The target is a TY-Chap N-terminal domain-containing protein from Gordonia, possibly a single domain of it: MTTEAYDDDFDGYDDQIAESWREFTADLAARLGDLRFGSFEFIDLAHPVGNREQLLIAFRANRAGRVRATVPKRALVGTRQPDWSQTQRTFEALDWRYLSRKDEYIREFGRRQLYQAAVQSITLLRGQWGVTHPSFLTLTDPISTVHPFSLTG

The starting design is an 88-residue helical minibinder: MAEQIREKGRELLAEMERRGKSKAEVYEATMEARDALQDLFDAIVRENAGTLTPEELAELEDALEEALRMIRRMTLKLLLEVAAAEAA

Co-folded model of the target and the binder:
């Protein structure tokens, strides 16, 4: 048992949050580097909340190891009515493009950009969905389960 | 004035602490607190658009950022408390 007060107004909370995001970013980047052709990696909300979409971001690798990240537009609905013009600008500033036929935002990352893909994913999770801590998320194991909602493309 | 933001932040922190007894509840309370705070900020800016000086806007922004930081800290505190309770 420690006698020090670690819970009150201590800058240690900010440091722990930052470290947790760095760990999640590194874990995601490593998973994207190991992602096999034709397989998916998913970032989901860890718990169902109302009618919110749990699948937030999906990744798929091609034969050359390039990774397509996909955010379906339906994942951006449900916590607060977003300003869609600002949402569009946010994705465009990160070099994502909107595919109207599939109603989704996408960006492709080369093999040397996988850490960048992870960083951009965290930027969106924190900024677009307001996720304050990575424990609210899960990384789906593509070997052990098929995601109930399959993405095509 | 920035004090409205600070007072709302304190109210939201207290509500988060009352509600946040599970991971799901911490998540919901966090998201609602962030939305409420941003809504208040937007309302103040909208109501004062014709008279707000750059100095007053900066003060409002500083208050918003501080309140959002406190919400992030409360989120982690509650997650740790939930984890400790589940381990017991």
């Amino acid at each position: 048992m420690t006698t020090e007060a670690y819970d009150d107004d201590f800058d240690g909370y900010d440091d722990q949050i930052a470290e947790s995001w760095r760990e999640f970013t590194a874990d995601l980047a490593a998973r994207l580097g190991d992602l096999r052709f034709g397989s998916f990696e998913f970032i989901d909300l860890a718990h169902p909340v109302g009618n919110r979409e749990q699948l937030l971001i999906a990744f798929r690798a091609n034969r050359a190891g390039r990774v397509r990240a996909t955010v379906p537009k339906r994942a951006l609905v449900g916590t607060r009515q977003p300003d869609w013009s600002q949402t569009q600008r946010t994705f465009e500033a990160l070099d994502w493009r909107y595919l109207s036929r599939k109603d989704e935002y996408i960006r492709e990352f080369g093999r040397r950009q996988l850490y960048q893909a992870a960083v951009q994913s965290i930027t969106l999770l924190r900024g677009q969905w307001g996720v304050t801590h990575p424990s609210f998320l899960t990384l789906t194991d593509p070997i052990s389960t098929v995601h109930p909602f399959s993405l095509t493309g | 004035m920035a004090e409205q933001i600070r007072e709302k932040g304190r109210e939201l922190l207290a509500e988060m602490e009352r509600r946040g007894k599970s991971k799901a509840e911490v998540y919901e309370a966090t998201m609602e607190a962030r939305d409420a705070l941003q809504d208040l900020f937007d309302a103040i800016v909208r109501e004062n658009a014709g008279t707000l000086t750059p100095e007053e806007l900066a003060e409002l922004e500083d208050a918003l950022e501080e309140a959002l930081r406190m919400i992030r800290r409360m989120t982690l505190k509650l997650l740790l408390e939930v984890a400790a309770a589940e381990a017991a």

The site spans helices and loops of the target. Near the N-terminus, aromatic Tyr6, Phe10 and Tyr13 lie among acidic Asp7, Asp11 and Asp14. Loops supply His47, Pro48, Val49, Arg52 and Arg80, and a further stretch runs from Gly130 to Phe136. All structures and outcomes here come from computation, not from measurement.

Each mutant is built on, and compared with, the best design so far. Swaps are always in the binder, and target residues are marked as such.

## Mutant 1

The combination p.Ala24Ser/p.Tyr27Val/p.Leu76Met/p.Leu79Gln comes out behind the starting design in the prediction. It removes an aromatic ring from helix 2 and makes helix 3 more polar. Neither design can be placed reliably on the target, so contacts cannot explain the difference.

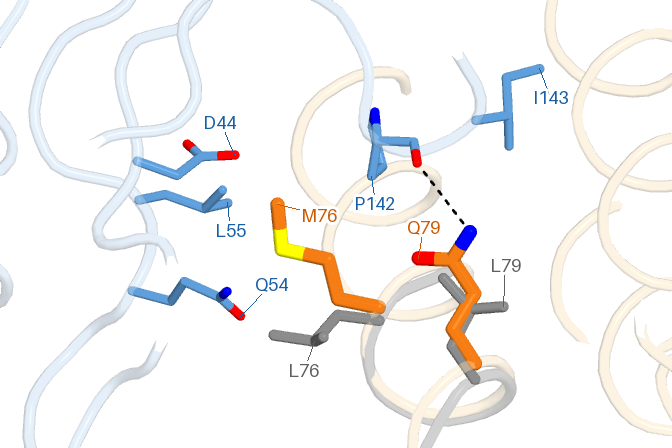
Swaps p.Leu76Met/p.Leu79Gln near target Asp44, Gln54 and Leu55, with the old binder laid onto the new pose, old side chains gray, new ones orange and target residues blue. Each close-up shows one of several predicted models, with close polar atoms joined by dashes; the text goes by what most predictions agree on, which may be fewer bonds.

## Mutant 2

Predicted affinity falls with p.Asp35Gln/p.Arg73Tyr/p.Leu76Asn. Two charged side chains become neutral, and a hydrophobic leucine becomes a small amide. The binding mode remains uncertain, leaving no structural explanation, and the starting design stays.

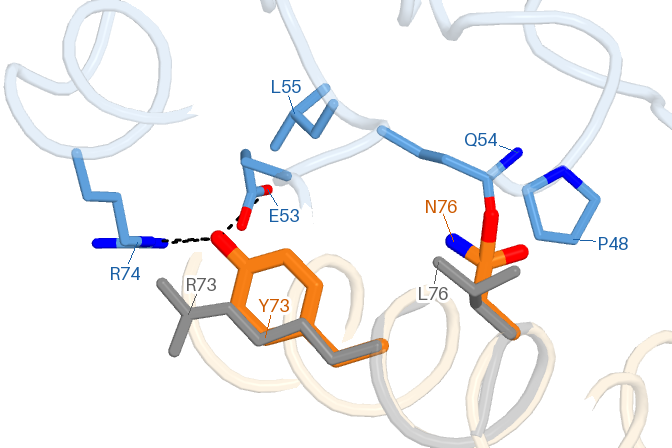
Swaps p.Arg73Tyr/p.Leu76Asn near target Pro48, Glu53 and Leu55, with the old binder laid onto the new pose.

## Mutant 3

The pair p.Tyr27His/p.Asp39Trp is predicted to strengthen binding, and both swaps are carried forward. The binder now takes up a definite position, with His27 on helix 2 resting against target His47 and Phe136. Trp39 finds no consistent partner. The smaller ring at 27 may fit well beside the two target rings, although the paired change does not isolate its effect.

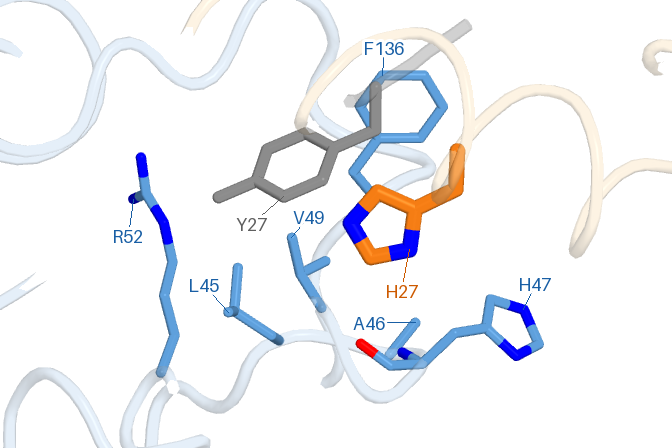
Swap p.Tyr27His among target Leu45, His47, Val49 and Phe136.

## Mutant 4

With p.Ala24Thr/p.Asp35Gln/p.Met70Asn/p.Leu76Trp, the design is predicted to bind far more weakly and is set aside. Before the change, Ala24 touches target His47, Asp35 forms a salt bridge with target Arg52, and Leu76 nestles against target Tyr13, Gln16 and Ile17; Met70 makes no lasting contact. Afterward, no reliable arrangement remains. Glutamine cannot keep the salt bridge, and tryptophan may be too bulky for the space that leucine fills.

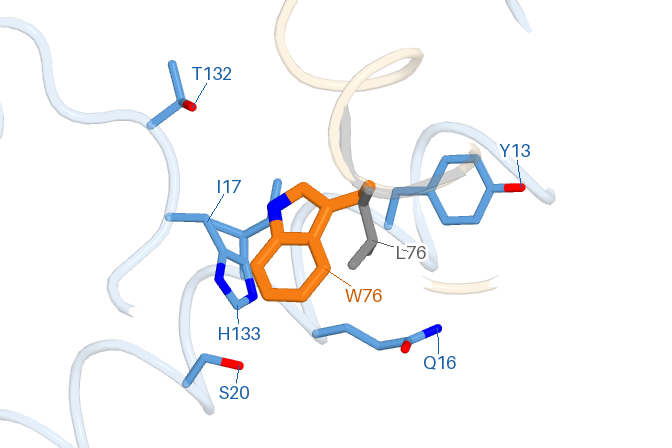
Swap p.Leu76Trp near target Tyr13, Gln16 and Ile17, with the mutant laid onto the earlier pose.

## Mutant 5

Together, p.Arg6Glu/p.Met31Ser are predicted to be deleterious, and neither is kept. Arg6 on helix 1 has no regular target partner, whereas Met31 on helix 2 leans on target Val49. The mutant's placement is uncertain. Serine is probably too short to replace methionine's hydrophobic contact, though the charge reversal could also contribute.

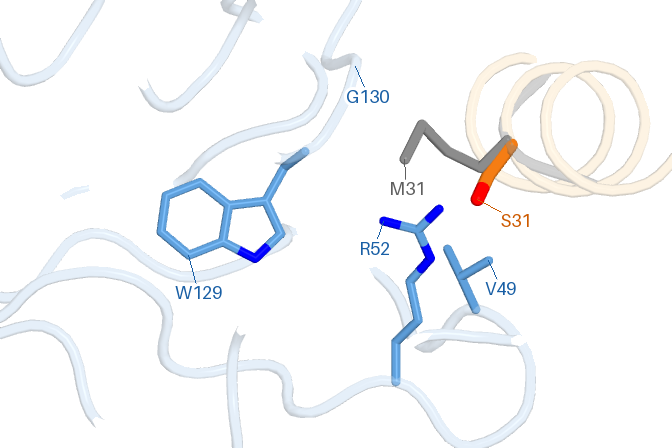
Swap p.Met31Ser near target Val49 and Arg52, with the mutant laid onto the earlier pose.

## Mutant 6

The triple swap p.Gly9Leu/p.Ala24Lys/p.Leu80Lys comes out far behind in the prediction, leaving mutant 3 as the best design so far. In that design, Gly9 makes no stable target contact, Ala24 meets target His47, and Leu80 grazes target Tyr13 and Gln16. The mutant adds two positive charges at the interface and loses its defined binding mode, but the contacts do not single out a cause.

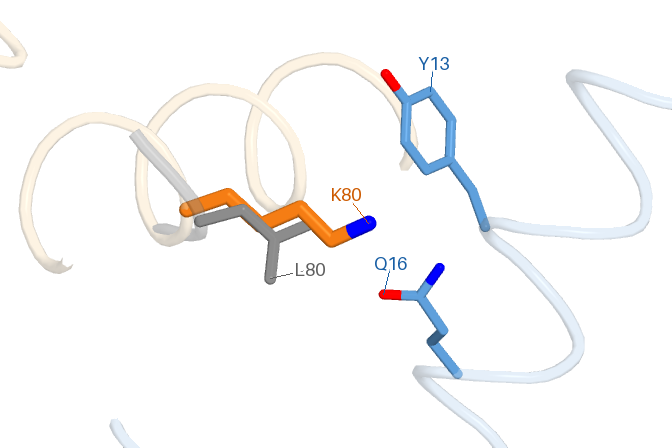
Swap p.Leu80Lys beside target Tyr13 and Gln16.

## Mutant 7

The triple swap p.Gly9Leu/p.Ala24Lys/p.Met31Gln is predicted to strengthen binding greatly and gives the new best design so far. Gln31 keeps methionine's contact with target Val49, lies against target Arg52, and hydrogen-bonds to both that arginine and the backbone of target His47. Lys24 retains the contact with target His47, and binder Glu28 now reaches target Val49. Leu9 has no steady partner, though leucine generally suits a helix better than glycine.

Mutant 6 shares the first two swaps, so the contrast comes from gaining Gln31, keeping Leu80, or both. Glutamine plausibly suits this target loop because it combines much of methionine's reach with an amide that donates and accepts hydrogen bonds.

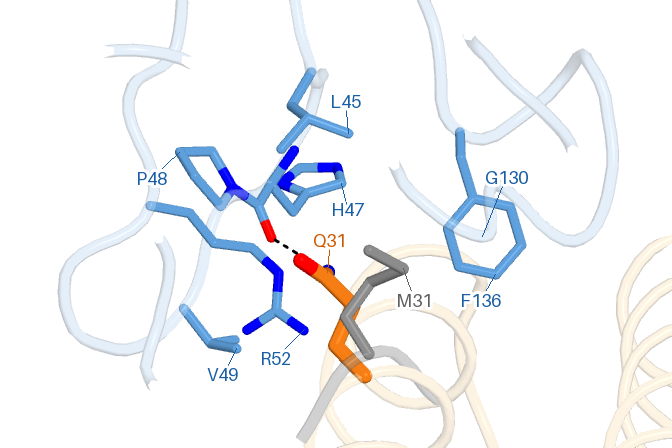
Swap p.Met31Gln among target His47, Val49, Arg52 and Gly130.

## Mutant 8

For p.Trp39Asp/p.Arg73Asn, predicted affinity falls, so mutant 7 stays. Arg73 on helix 3 lies against target Phe10 and forms salt bridges with target Asp11 and Asp14. Asn73 instead touches target Phe10 and Tyr13, while binder Arg69 takes over both aspartates and binder Arg72 also pairs with target Asp14. The restored Asp39 gains a salt bridge with target Arg80. Given these compensations, the contacts do not readily explain the decline.

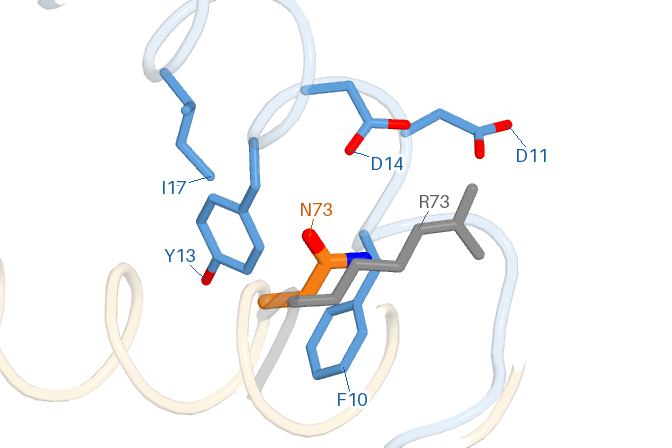
Swap p.Arg73Asn facing target Phe10, Asp11, Tyr13 and Asp14.

## Mutant 9

The swaps p.His27Phe/p.Thr30Ser are predicted to weaken binding and are dropped. Phe27 contacts target Leu45, His47, Val49 and Phe136 but cannot make histidine's hydrogen bond to target Ser135. Ser30 hydrogen-bonds to target Thr132, giving up threonine's packing against target Thr132 and Phe136. The binder shifts, and its Gln31 trades the backbone of target His47 for that of target Trp129. The added hydrophobic contact apparently does not repay this disruption along helix 2.

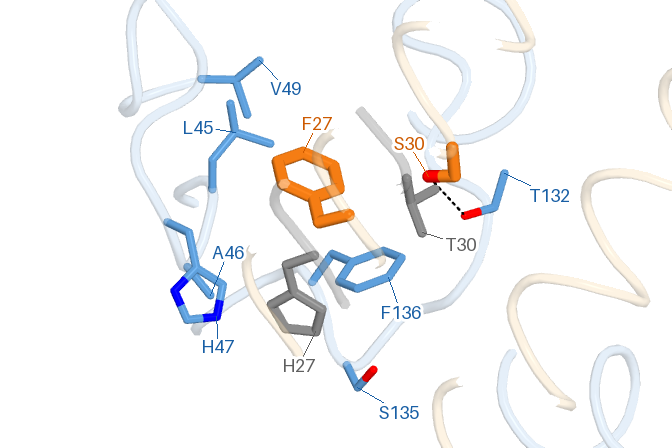
Swaps p.His27Phe/p.Thr30Ser near target His47, Thr132, Ser135 and Phe136.

## Mutant 10

Introducing p.Lys24Glu/p.Arg72Met/p.Leu79Tyr is predicted to be strongly deleterious, and mutant 7 is retained. All three original residues touch the target: Lys24 at His47, Arg72 at Ile17 and Thr132, and Leu79 at His133. The mutant has no dependable placement. Charge reversal, charge removal or the larger ring could each be responsible.

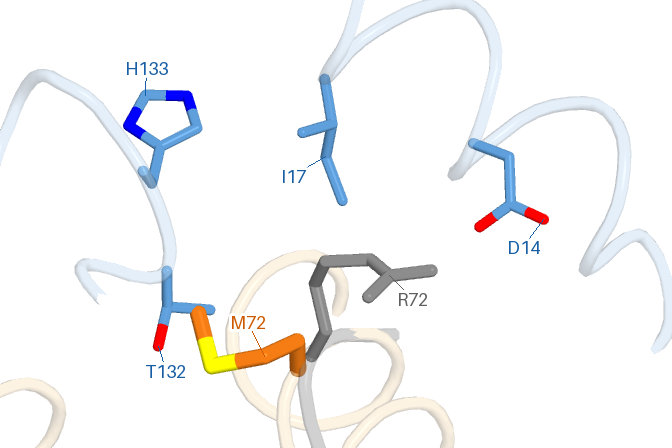
Swap p.Arg72Met near target Asp14, Ile17 and Thr132, with the mutant laid onto the earlier pose.

## Mutant 11

Predicted affinity falls sharply with p.Val26Ile/p.Leu80Lys, and the mutant is discarded. Beforehand, Val26 just brushes target Phe136 and Leu80 rests on target Tyr13. The swaps add a carbon at one contact and a charge at the other. The resulting complex is too uncertain to show why the penalty is so large.

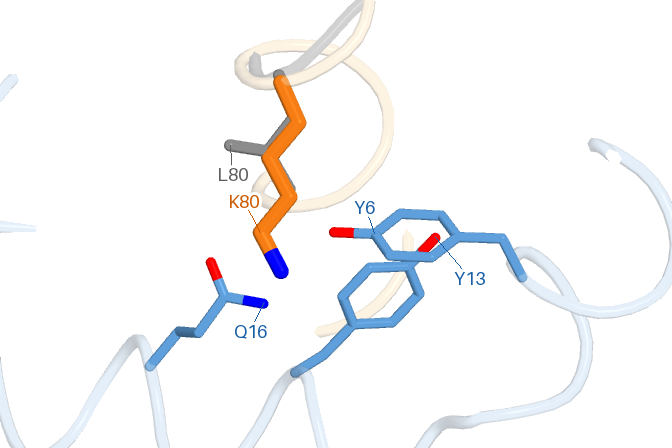
Swap p.Leu80Lys near target Tyr6, Tyr13 and Gln16, with the mutant laid onto the earlier pose.

## Mutant 12

The set p.Val26Ile/p.Trp39Asp/p.Phe41His/p.Arg73Asn comes out ahead in the prediction, and all four swaps are kept. Ile26 packs against target Phe136, which valine scarcely reaches. Asp39 pairs with target Arg80, and Asn73 replaces arginine's salt bridges with a hydrogen bond to target Asp14 while touching target Phe10 and Tyr13. The binder shifts: its Lys23 meets target His47 and Phe136, and its His27 leaves target His47 and Ser135 for target Val49.

Two of these swaps lose in mutant 8, so Ile26, His41 or both must reverse that result. Better packing by isoleucine is plausible, but position 41 could act indirectly despite having no consistent target contact before or after.

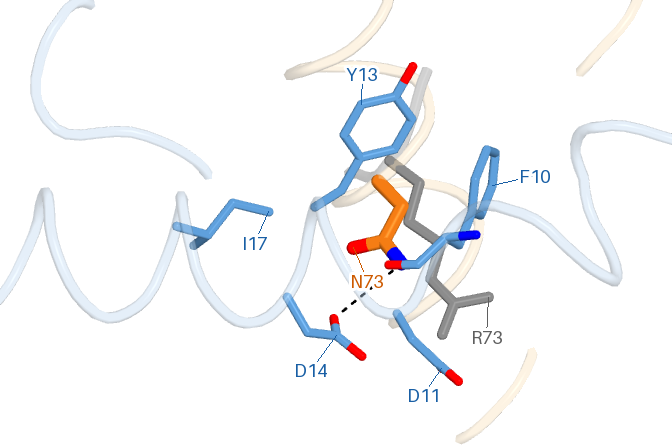
Swap p.Arg73Asn beside target Phe10, Tyr13 and Asp14.

## Mutant 13

The design carrying p.Leu9Val/p.Asn73Arg is predicted to bind more weakly, so mutant 12 stays. Arg73 regains a salt bridge with target Asp14, but binder Arg69 loses its bridges to target Asp11 and Asp14. Together with mutant 8, this suggests that the two arginines, a helical turn apart, compete for the same acids. Neither residue at position 9 steadily engages the target, but valine's lower helix propensity may also matter.

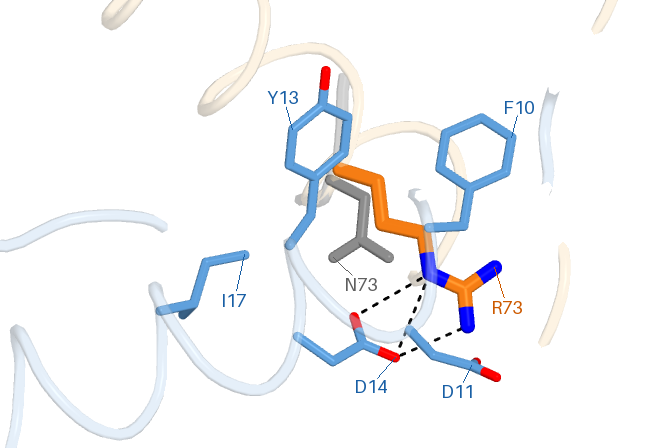
Swap p.Asn73Arg facing target Phe10, Asp11, Tyr13 and Asp14.

## Mutant 14

Predicted affinity rises with p.Leu68Arg/p.Leu80Lys, making this the best design so far. Lys80 preserves leucine's contact with target Tyr13 and adds a hydrogen bond to target Gln16, as befits a hydrocarbon chain with a polar tip. Position 68 has no regular target partner in either form. Elsewhere, binder Leu9 and Arg10 reach target Thr3 and Thr2, respectively, and binder Lys24 hydrogen-bonds to the backbone of target Pro48. Losses include binder Gln31's contact with target Val49.

Lys80 also appears in mutants 6 and 11, which fall far behind. Its value therefore seems to depend on context, and Arg68 may share the credit here.

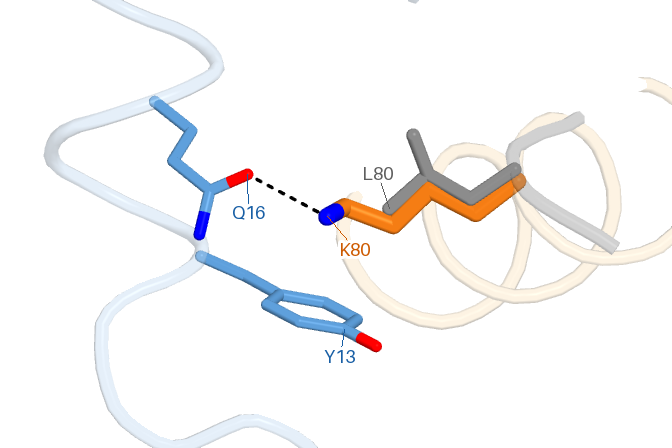
Swap p.Leu80Lys next to target Tyr13 and Gln16.

## Mutant 15

The pair p.Ala14Met/p.Lys24Met is predicted to weaken binding greatly and is not kept. Position 14 only skims target Tyr6 with either side chain. Met24 touches target Gly50, abandoning lysine's contact with target His47 and its hydrogen bond to target Pro48. Binder His27 moves from target Val49 to Pro48, and binder Gln31 loses its hydrogen bond to target Arg52. Removing lysine's amino group may unsettle helix 2 along this loop.

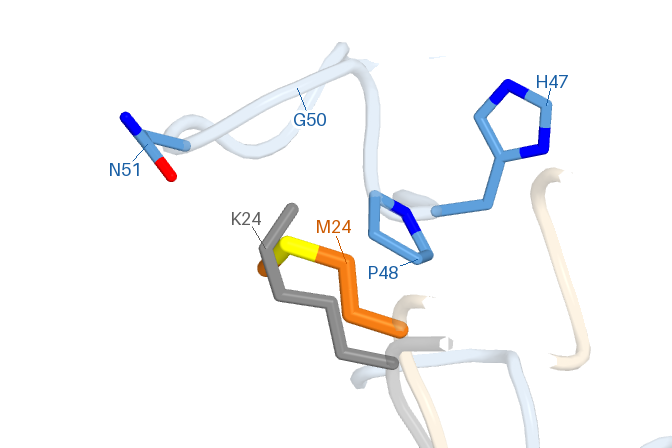
Swap p.Lys24Met near target His47, Pro48, Gly50 and Asn51.

## Mutant 16

With p.Leu13Met/p.Lys24Met, the design comes out far behind in the prediction. Met13 keeps leucine's contact with target Tyr6 and extends to target Phe10, but binder Leu9 and Arg10 release the target's N-terminus. Met24 lies against target Pro48 without lysine's hydrogen bond. Two large losses now share Met24, making it the likely cause, although it is never tested alone.

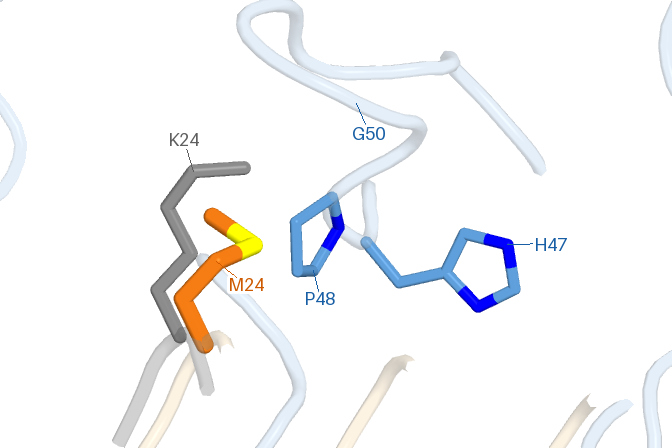
Swap p.Lys24Met beside target His47, Pro48 and Gly50.

## The resulting design

Mutant 14 is the best overall and is predicted to bind far more tightly than the starting design. It carries p.Gly9Leu/p.Ala24Lys/p.Val26Ile/p.Tyr27His/p.Met31Gln/p.Phe41His/p.Leu68Arg/p.Arg73Asn/p.Leu80Lys, with position 39 back at its original aspartate.

Its sequence is: MAEQIREKLRELLAEMERRGKSKKEIHEATQEARDALQDLHDAIVRENAGTLTPEELAELEDALEEARRMIRNMTLKLLKEVAAAEAA

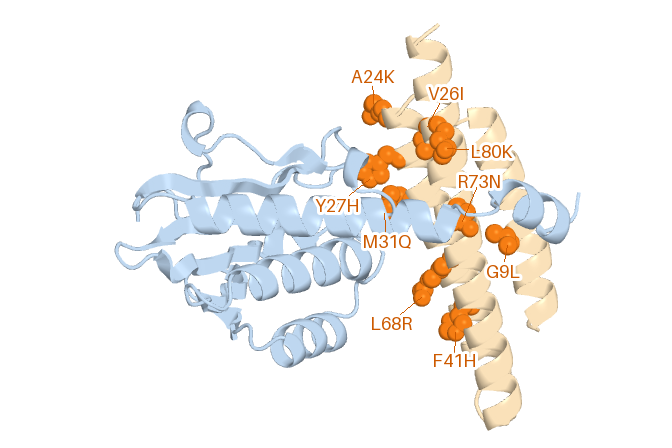
The final complex, with the target pale blue, the binder pale orange and side chains that differ from the start as orange spheres.

On binder helix 2, the predictions favor side chains that combine packing with polarity: Lys24 at target His47 and Pro48, His27 at target Val49 and Phe136, and Thr30 at target Thr132. Hydrophobic Ile26 adds to the contact with target Phe136. Gln31 ends up hydrogen-bonded to target Arg52 and the backbone of target Gly130, while acidic Asp39 and Asp42 pair with target Arg80.

On helix 3, the favored design sets hydrophobic Met70, Met74 and Leu76 along target Tyr6, Phe10 and Tyr13, and Leu79 against target His133 and Phe136. Polar residues border this strip: Arg69 pairs with target Asp7 and Asp14, compact Asn73 hydrogen-bonds to target Asp14, and Lys80 reaches target Gln16. Helix 1 covers the target's N-terminus with Leu9, Arg10 and Leu13.

The predictions disfavor combinations containing methionine or glutamate at 24, phenylalanine at 27 with serine at 30, serine at 31, or large aromatic rings at 76 or 79. Because every mutant combines swaps, these preferences are conditional: a side chain that loses in one combination can belong to a better design in another.